Minibinder design against a gamma-glutamylcyclotransferase family protein

The target is a gamma-glutamylcyclotransferase family protein from Herbaspirillum, possibly a single domain of it.

Target sequence: MRRCRPCRRPPSACLNSPPLRTATVSIVVRTEAGAGLPWVFVYGTLKRGQSNVQVMAGARFAAPALSVQPWRLVALRHYPALVREAGPARIAGELWEVPEAMMAMLDRFEEVPALYTRHEIEVECLAADEAGSLAAGARLPAHTYFMPAAQAAAGRELLTGAWPA

Starting binder sequence: MLKEKVKKLMEEIEELLSKLSGEEYRKEKRELKKIYFFFEIAEWFAKENGEEEAKKKYEKMIEKEEKDLIKLAKKVEKELKEDE

This is the structural model for those sequences.
């Protein structure tokens, strides 16, 4: 029987200093031993062929992907924003394998938490990746970046779930 | 490996942009941020994997970002002169 406090700390808050406790918080390092590198789903300017793809220079493109759930996507003047609300379409994007050390760099680039927040969503791969890590149709959690609804309010709805439209 | 000349140029552009206000310079500030971020990643990769591996992986991107930085510097200088 394990230690019995499985919810000892919130998942997303395991990187900050806890709330409440204590020492042996097993979150000292996000080395989830052998779990592989973080997956990130990108749907906007970080995609291949888009204006900020150089930000992904330390990561590996794996496969085109689609969010499992439909979300609200809007177009702002120069980039899209995903809003954490149900929407009309599954979101089209790309799945990337990102070194753990690079996750903090990406958060700074996306100005987390002031401009975007990072959360996991389920995504579906649309092709196998070259490394053989993913099969077409595979579903897995991946980090992605959401903009608060108030900041995204001026955006034009992207009813197809794809950017650029 | 980030060249000292490139590092100084990025710092000079950043200082010039900090003197500018208004939304019309937001694009230039964002472009500089992207260039800084790329070089931060490239240096991290070089520390982890060695300079030869970093050169193999990033050579074309380094050349592109250096050219983009020079282009940004010329644009900012021109805009500052036009404000006079």

Nothing here has been measured; every structure and every effect on binding is a computed prediction.

Trial 1. Versus the starting design, Arg30Tyr/Lys33Ala is predicted to bind worse. The edits remove two positive charges from binder helix 2. Neither version can be placed reliably on the target, so contacts cannot explain the loss. The starting sequence remains the working design.

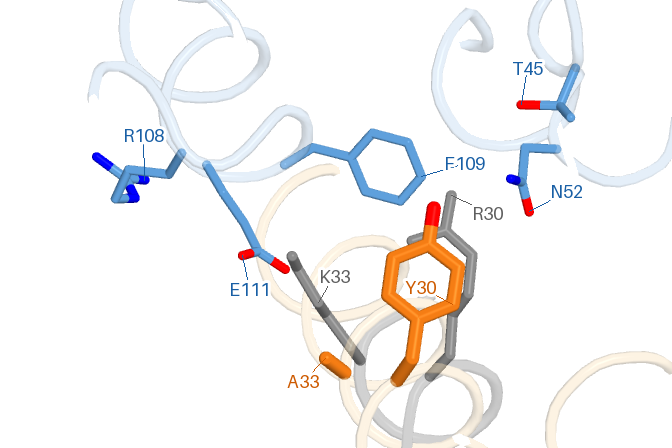
Arg30Tyr/Lys33Ala, with old side chains in gray, new ones in orange, and target Thr45, Asn52, Arg108, Phe109 and Glu111 in blue. Each close-up shows one of several predicted models, with close polar atoms joined by dashes; the description keeps to bonds found in a majority of the models.

Trial 2. With Glu40Ile/Trp44Met, predicted affinity for the target decreases. Helix 2 trades an acid for a branched hydrocarbon and a broad aromatic ring for a flexible chain. The binder's placement is uncertain before and after, leaving the cause open. Both edits are dropped.

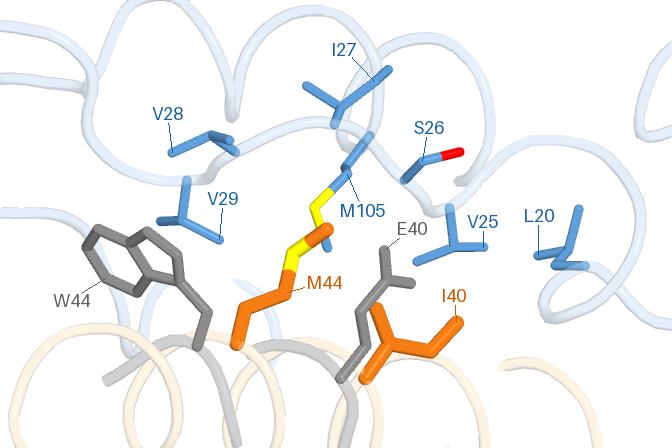
Glu40Ile/Trp44Met, with the old binder laid onto the new pose and target Leu20, Val25, Ile27, Val29 and Met105 shown.

Trial 3. The modelled effect of Glu40Met/Ile41Arg/Glu65Gly is to weaken binding. The binder loses two acids, gains a charge in place of a hydrophobic residue, and takes a glycine into helix 3. Glycine tends to loosen helices, but there is still no trustworthy complex to interpret. The working design is unchanged.

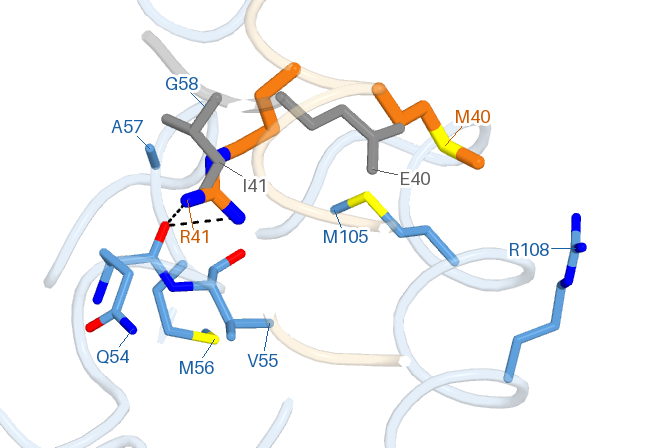
Glu40Met/Ile41Arg, shown with target Gln54 through Gly58, Met105 and Arg108.

Trial 4. Versus the working design, Ser21Glu/Lys29Tyr/Lys34Gly is predicted to bind far better. The binder now settles into a defined position, with helix 2 against the target. Binder Gly34 lies just within reach of target Asn52, Gln54, Val55 and Phe109. Binder Tyr29 only grazes target Arg9, and Glu21, in a binder loop, makes no lasting contact. A plausible reading is that lysine at position 34 is too long for the space, and removing it lets the helix come close, though the edits are not tested separately. All three enter the working design.

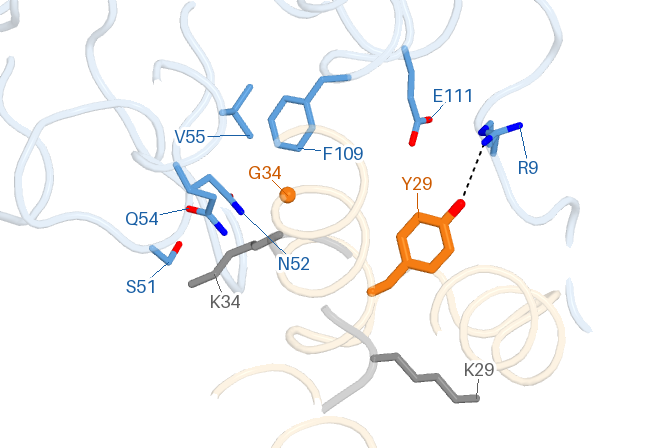
Lys29Tyr/Lys34Gly, shown with target Arg9, Asn52, Gln54, Val55 and Phe109.

Trial 5. With Arg26Glu/Arg30Tyr/Tyr58Phe, affinity is expected to stay about the same. In helix 2, binder Arg26 skims target His78, whereas Glu26 rests against it and hydrogen-bonds to target Tyr79. Binder Tyr30 keeps hydrogen bonds to target Thr45 and Asn52 and contact with Phe109. It gives up the arginine's salt bridge to target Glu110, its contact with Tyr79 and a backbone hydrogen bond to Asn52. In helix 3, binder Phe58 still leans on target Ala57 but lacks the hydroxyl that bonds to its backbone. The binder shifts, and gains and losses may cancel. The edits are not kept.

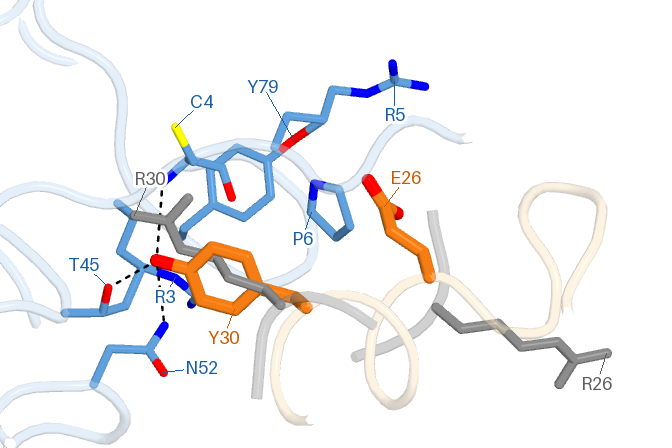
Arg26Glu/Arg30Tyr, shown with target Arg3 through Pro6, Thr45, Asn52 and Tyr79.

Trial 6. What Lys27Ile/Phe37Gly/Met61Ile does to predicted binding is weaken it. Binder Phe37, on helix 2, lies against target Met105, Arg108 and Phe109, while Gly37 only brushes target Val55. Binder Ile27 keeps the lysine's contact with target His78, and binder Ile61 meets target Ala57 more lightly than methionine does. As the binder moves, its Arg30 loses the hydrogen bonds to target Thr45 and Asn52. New contacts from binder Lys33 to target Glu111 and from binder Glu40 to target Met105 apparently fail to compensate. The missing aromatic ring is the likeliest cause, and the working design stands.

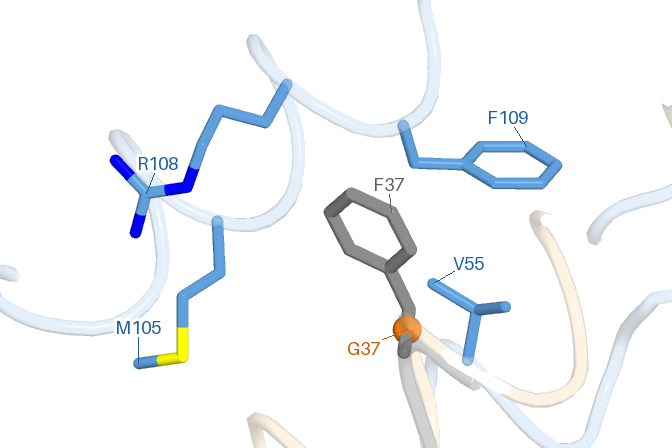
Phe37Gly, shown with target Val55, Met105, Arg108 and Phe109.

Trial 7. Versus the working design, Tyr25Arg/Phe37Tyr/Ile41Lys is predicted to bind far worse, and the binder no longer has a dependable position. Before the edits, binder Ile41 sits on target Val55, Met102 and Met105, a helical turn from binder Phe37. Adding a charge and a hydroxyl to this largely nonpolar patch probably strips water from both without offering good partners. Binder loop residue Tyr25 only skims target Arg77 and His78, so its replacement seems a lesser suspect. None of the edits is retained.

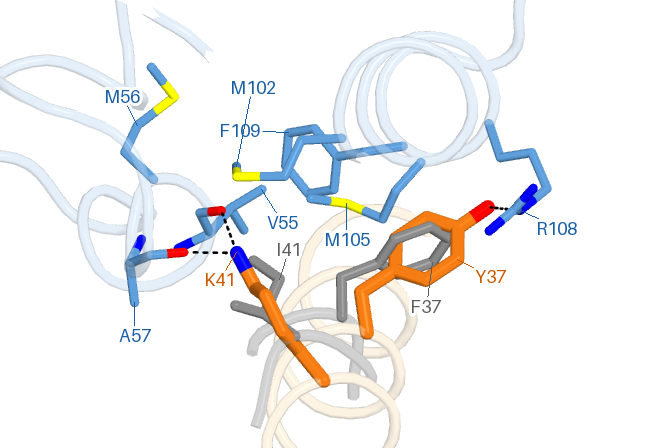
Phe37Tyr/Ile41Lys, shown with target Val55, Met102, Met105, Arg108 and Phe109.

Trial 8. With Ala42Met/Tyr58Phe, predicted affinity increases. Binder Ala42 has no consistent partner, while the longer Met42 just reaches target Ala57. Binder Phe58 stays against that alanine, again without the tyrosine's hydrogen bond. The binder repositions, bringing its Glu40 against target Met105 and costing its Arg30 the backbone hydrogen bond to target Asn52. A more hydrophobic surface around the alanine may be the benefit. Tyr58Phe also appears in the neutral trial 5, but with different companions, so neither edit can take sole credit. Both join the working design.

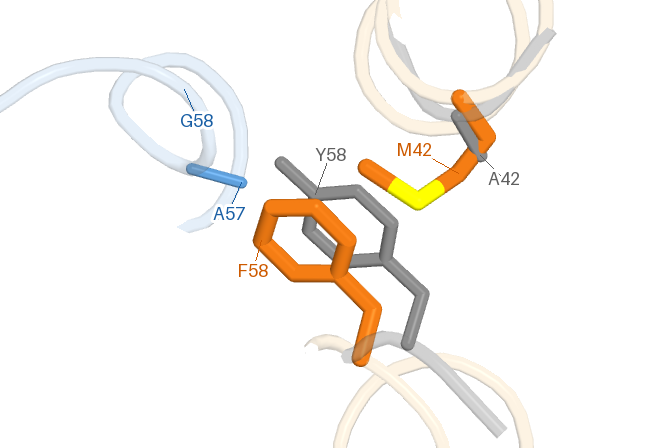
Ala42Met/Tyr58Phe, shown with target Ala57 and Gly58.

Trial 9. The computed effect of Ile35Tyr/Glu40Ala/Glu65Phe is to weaken binding greatly. Binder Glu40 lies along target Met105 and forms a salt bridge with target Arg108, and Ala40 does neither. Binder Tyr35 grazes target Gln54 as the isoleucine does, and binder Phe65 keeps the glutamate's contact with it. The binder shifts, however, and its Met61 loses its hold on that glutamine. The lost salt bridge may be responsible, as may crowding by the two new rings. The edits are discarded.

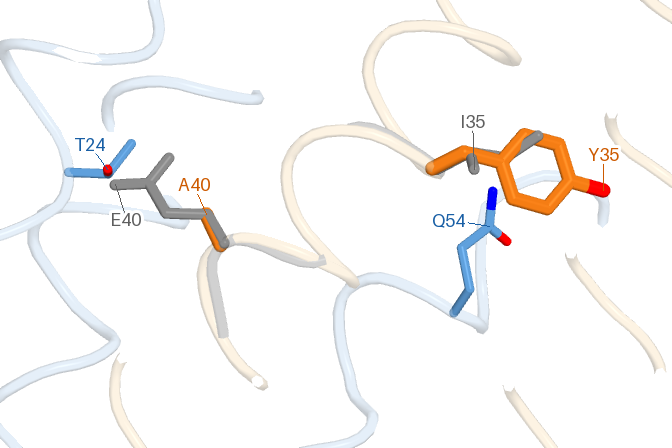
Ile35Tyr/Glu40Ala, with the old binder laid onto the new pose and target Thr24 and Gln54 shown.

Trial 10. Versus the working design, Glu23Asp/Ile41Thr/Phe58Tyr is expected to bind worse. Smaller and more polar than isoleucine, binder Thr41 only brushes target Val55, Ala57, Gly58 and Met105, and no longer reaches Met102. Binder Trp44 also comes away from target Met102 and Met105, although binder Arg26 gains a salt bridge to target Glu111. The restored binder Tyr58 rests on target Ala57 without its earlier hydrogen bond, and binder position 23 has no steady partner either way. As in trial 7, poorer coverage of the hydrophobic patch is a reasonable explanation. The working design is retained.

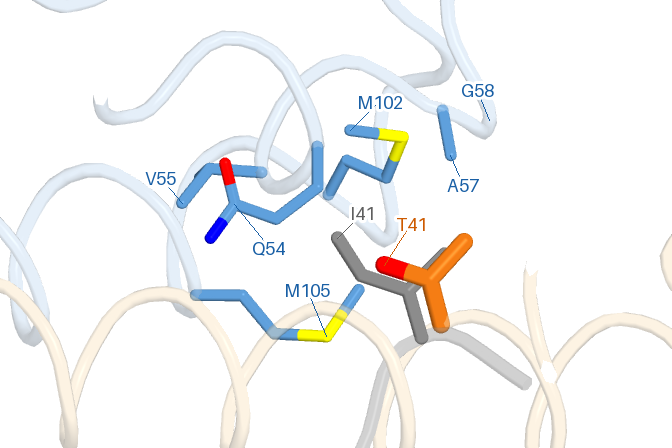
Ile41Thr, shown with target Val55, Ala57, Gly58, Met102 and Met105.

Trial 11. With Glu31Val/Glu65Val, modelled affinity drops sharply. Binder Glu31 lightly touches target Gln54, and binder Glu65 presses against it from helix 3. Neither valine holds a contact. The binder moves and loses its Glu40 salt bridge to target Arg108, its Trp44 contact with target Met102 and its Met61 contact with target Gln54. Binder Glu14 pairs with target Arg108 instead, but ends up against the like-charged target Glu111. Valine is short and a poor helix former, and either property could contribute. Both edits are dropped.

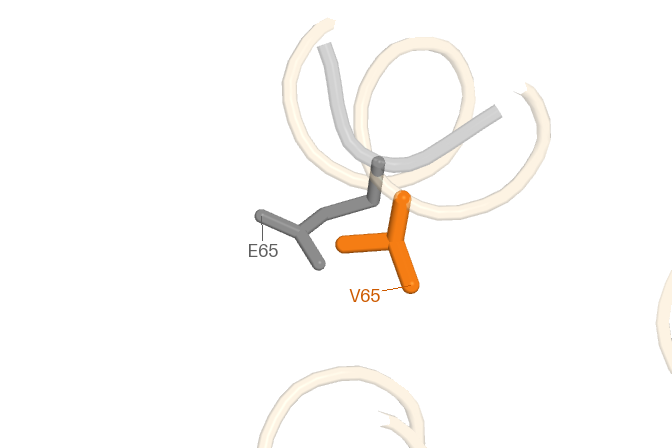
Glu65Val, with the old binder laid onto the new pose and no target residue near enough to draw.

Trial 12. What Phe38Ser/Met42Tyr/Trp44Leu does to predicted binding is weaken it severely. Binder Trp44 spans target Pro99, Ala101, Met102 and Met105, of which Leu44 reaches only Ala101. Binder Ser38 keeps the phenylalanine's contact with target Gln54 but loses Ala57, and binder Tyr42 finds no stable partner. In the shifted complex, binder Met61 leaves target Gln54, while binder Arg26 pairs with target Glu111. Reduced nonpolar contact along helix 2 probably outweighs that new salt bridge. The working design is unchanged.

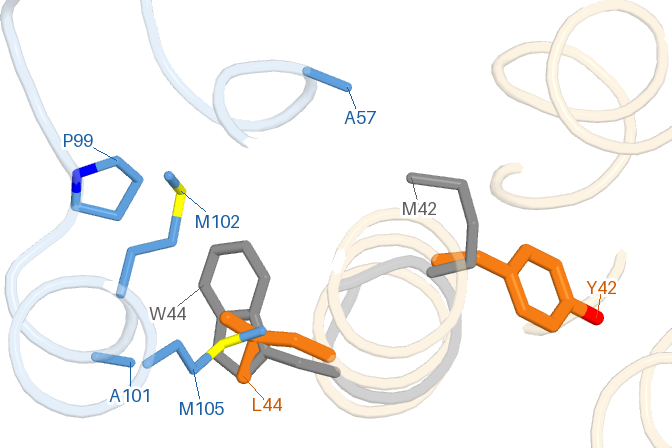
Met42Tyr/Trp44Leu, shown with target Ala57, Pro99, Ala101, Met102 and Met105.

Trial 13. Versus the working design, Glu23Lys/Gly34Lys is predicted to bind far worse. No reliable complex emerges. Binder Glu23 has no regular contact with the target, whereas binder Gly34 faces target Asn52, Gln54, Val55 and Phe109. Every design so far with Lys34 lacks a defined placement, which supports the steric reading of trial 4, though the charge reversal at position 23 may contribute. The edits are not kept.

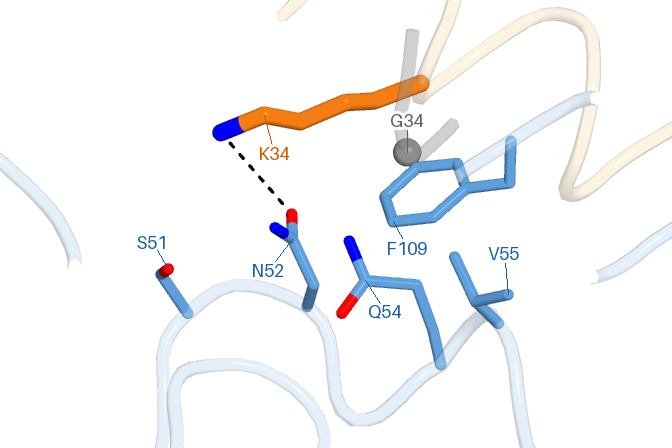
Gly34Lys, shown with target Ser51, Asn52, Gln54, Val55 and Phe109.

Trial 14. With Glu23Gln/Lys27His/Met61His, affinity is expected to fall steeply. Binder Met61 lies across target Gln54 and Ala57, while the more polar His61 holds only Gln54. Binder His27 preserves the contact with target His78, and binder Gln23 remains without a partner. The binder shifts, and its Glu40 slips off target Met105. These modest changes do not fully explain so large a loss. The working design stands.

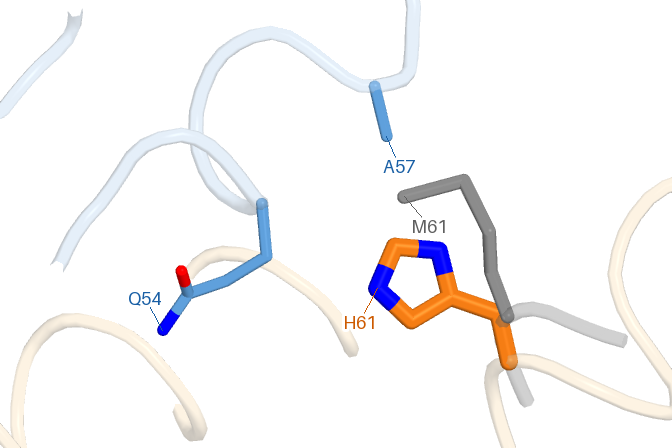
Met61His, shown with target Gln54 and Ala57.

Trial 15. The predicted effect of Arg30His/Ile35Leu is to weaken binding. Binder His30 still rests on target Tyr79 but lacks the arginine's hydrogen bonds to target Thr45 and Asn52. Tyrosine keeps those bonds in trial 5, which suggests that histidine is too short. Binder Leu35 grazes target Gln54 much as isoleucine does. The binder moves and its Tyr25 gains a backbone hydrogen bond to target His78, apparently too little to offset the loss. Neither edit is carried forward.

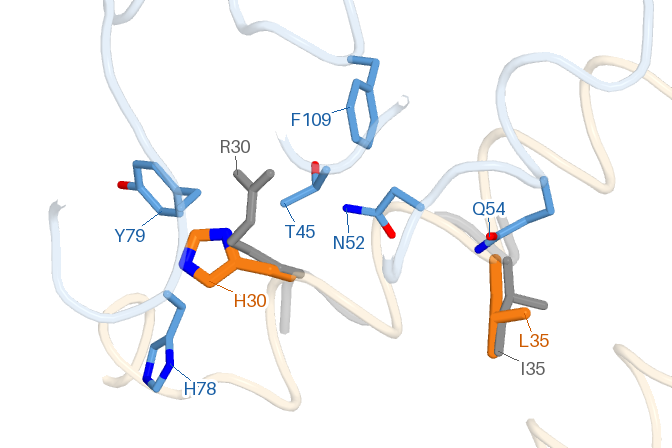
Arg30His/Ile35Leu, shown with target Thr45, Asn52, Gln54, His78, Tyr79 and Phe109.

The best design overall comes from trial 8. It carries Ser21Glu/Lys29Tyr/Lys34Gly/Ala42Met/Tyr58Phe and is predicted to bind far better than the start, through a confidently modelled interface.

Final binder sequence: MLKEKVKKLMEEIEELLSKLEGEEYRKEYRELKGIYFFFEIMEWFAKENGEEEAKKKFEKMIEKEEKDLIKLAKKVEKELKEDE

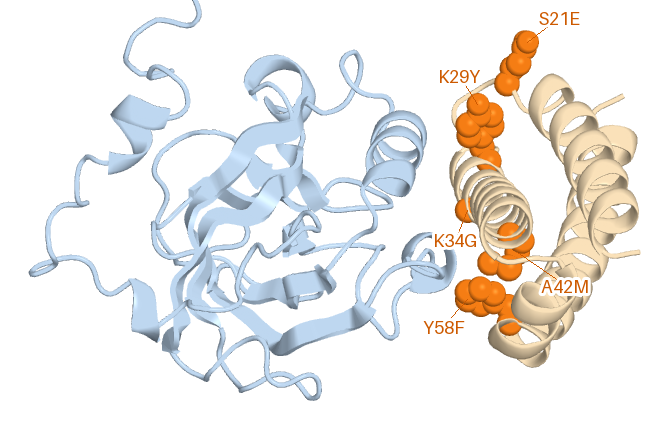
The final complex, with the target in pale blue, the binder in pale orange, and side chains that differ from the start as orange spheres.

The predictions favor a binder that lays a hydrophobic helix face close against this target. Because every trial combines edits, the preferences at single positions are inferences. Glycine at binder position 34 appears to make room for the approach. Binder Phe37, Ile41 and Trp44 supply large nonpolar side chains for the patch formed by target Val55, Pro99, Ala101, Met102, Met105 and Phe109. Binder Phe38, Phe58 and Met61, with Met42 at the margin, form a neighboring hydrophobic cluster around target Ala57.

Around this core, the predictions favor long polar side chains. Binder Arg30 hydrogen-bonds to target Thr45 and Asn52. Binder Lys33 pairs with target Glu111 and bonds to the backbone of target Phe109, and binder Glu40 pairs with target Arg108. Binder Lys27 and Glu65 rest against target His78 and Gln54, respectively. On the binder, the predictions argue against lysine at 34, smaller or more polar residues at 37, 38, 41, 44 and 61, and side chains at 30, 40 and 65 too short to reach their partners.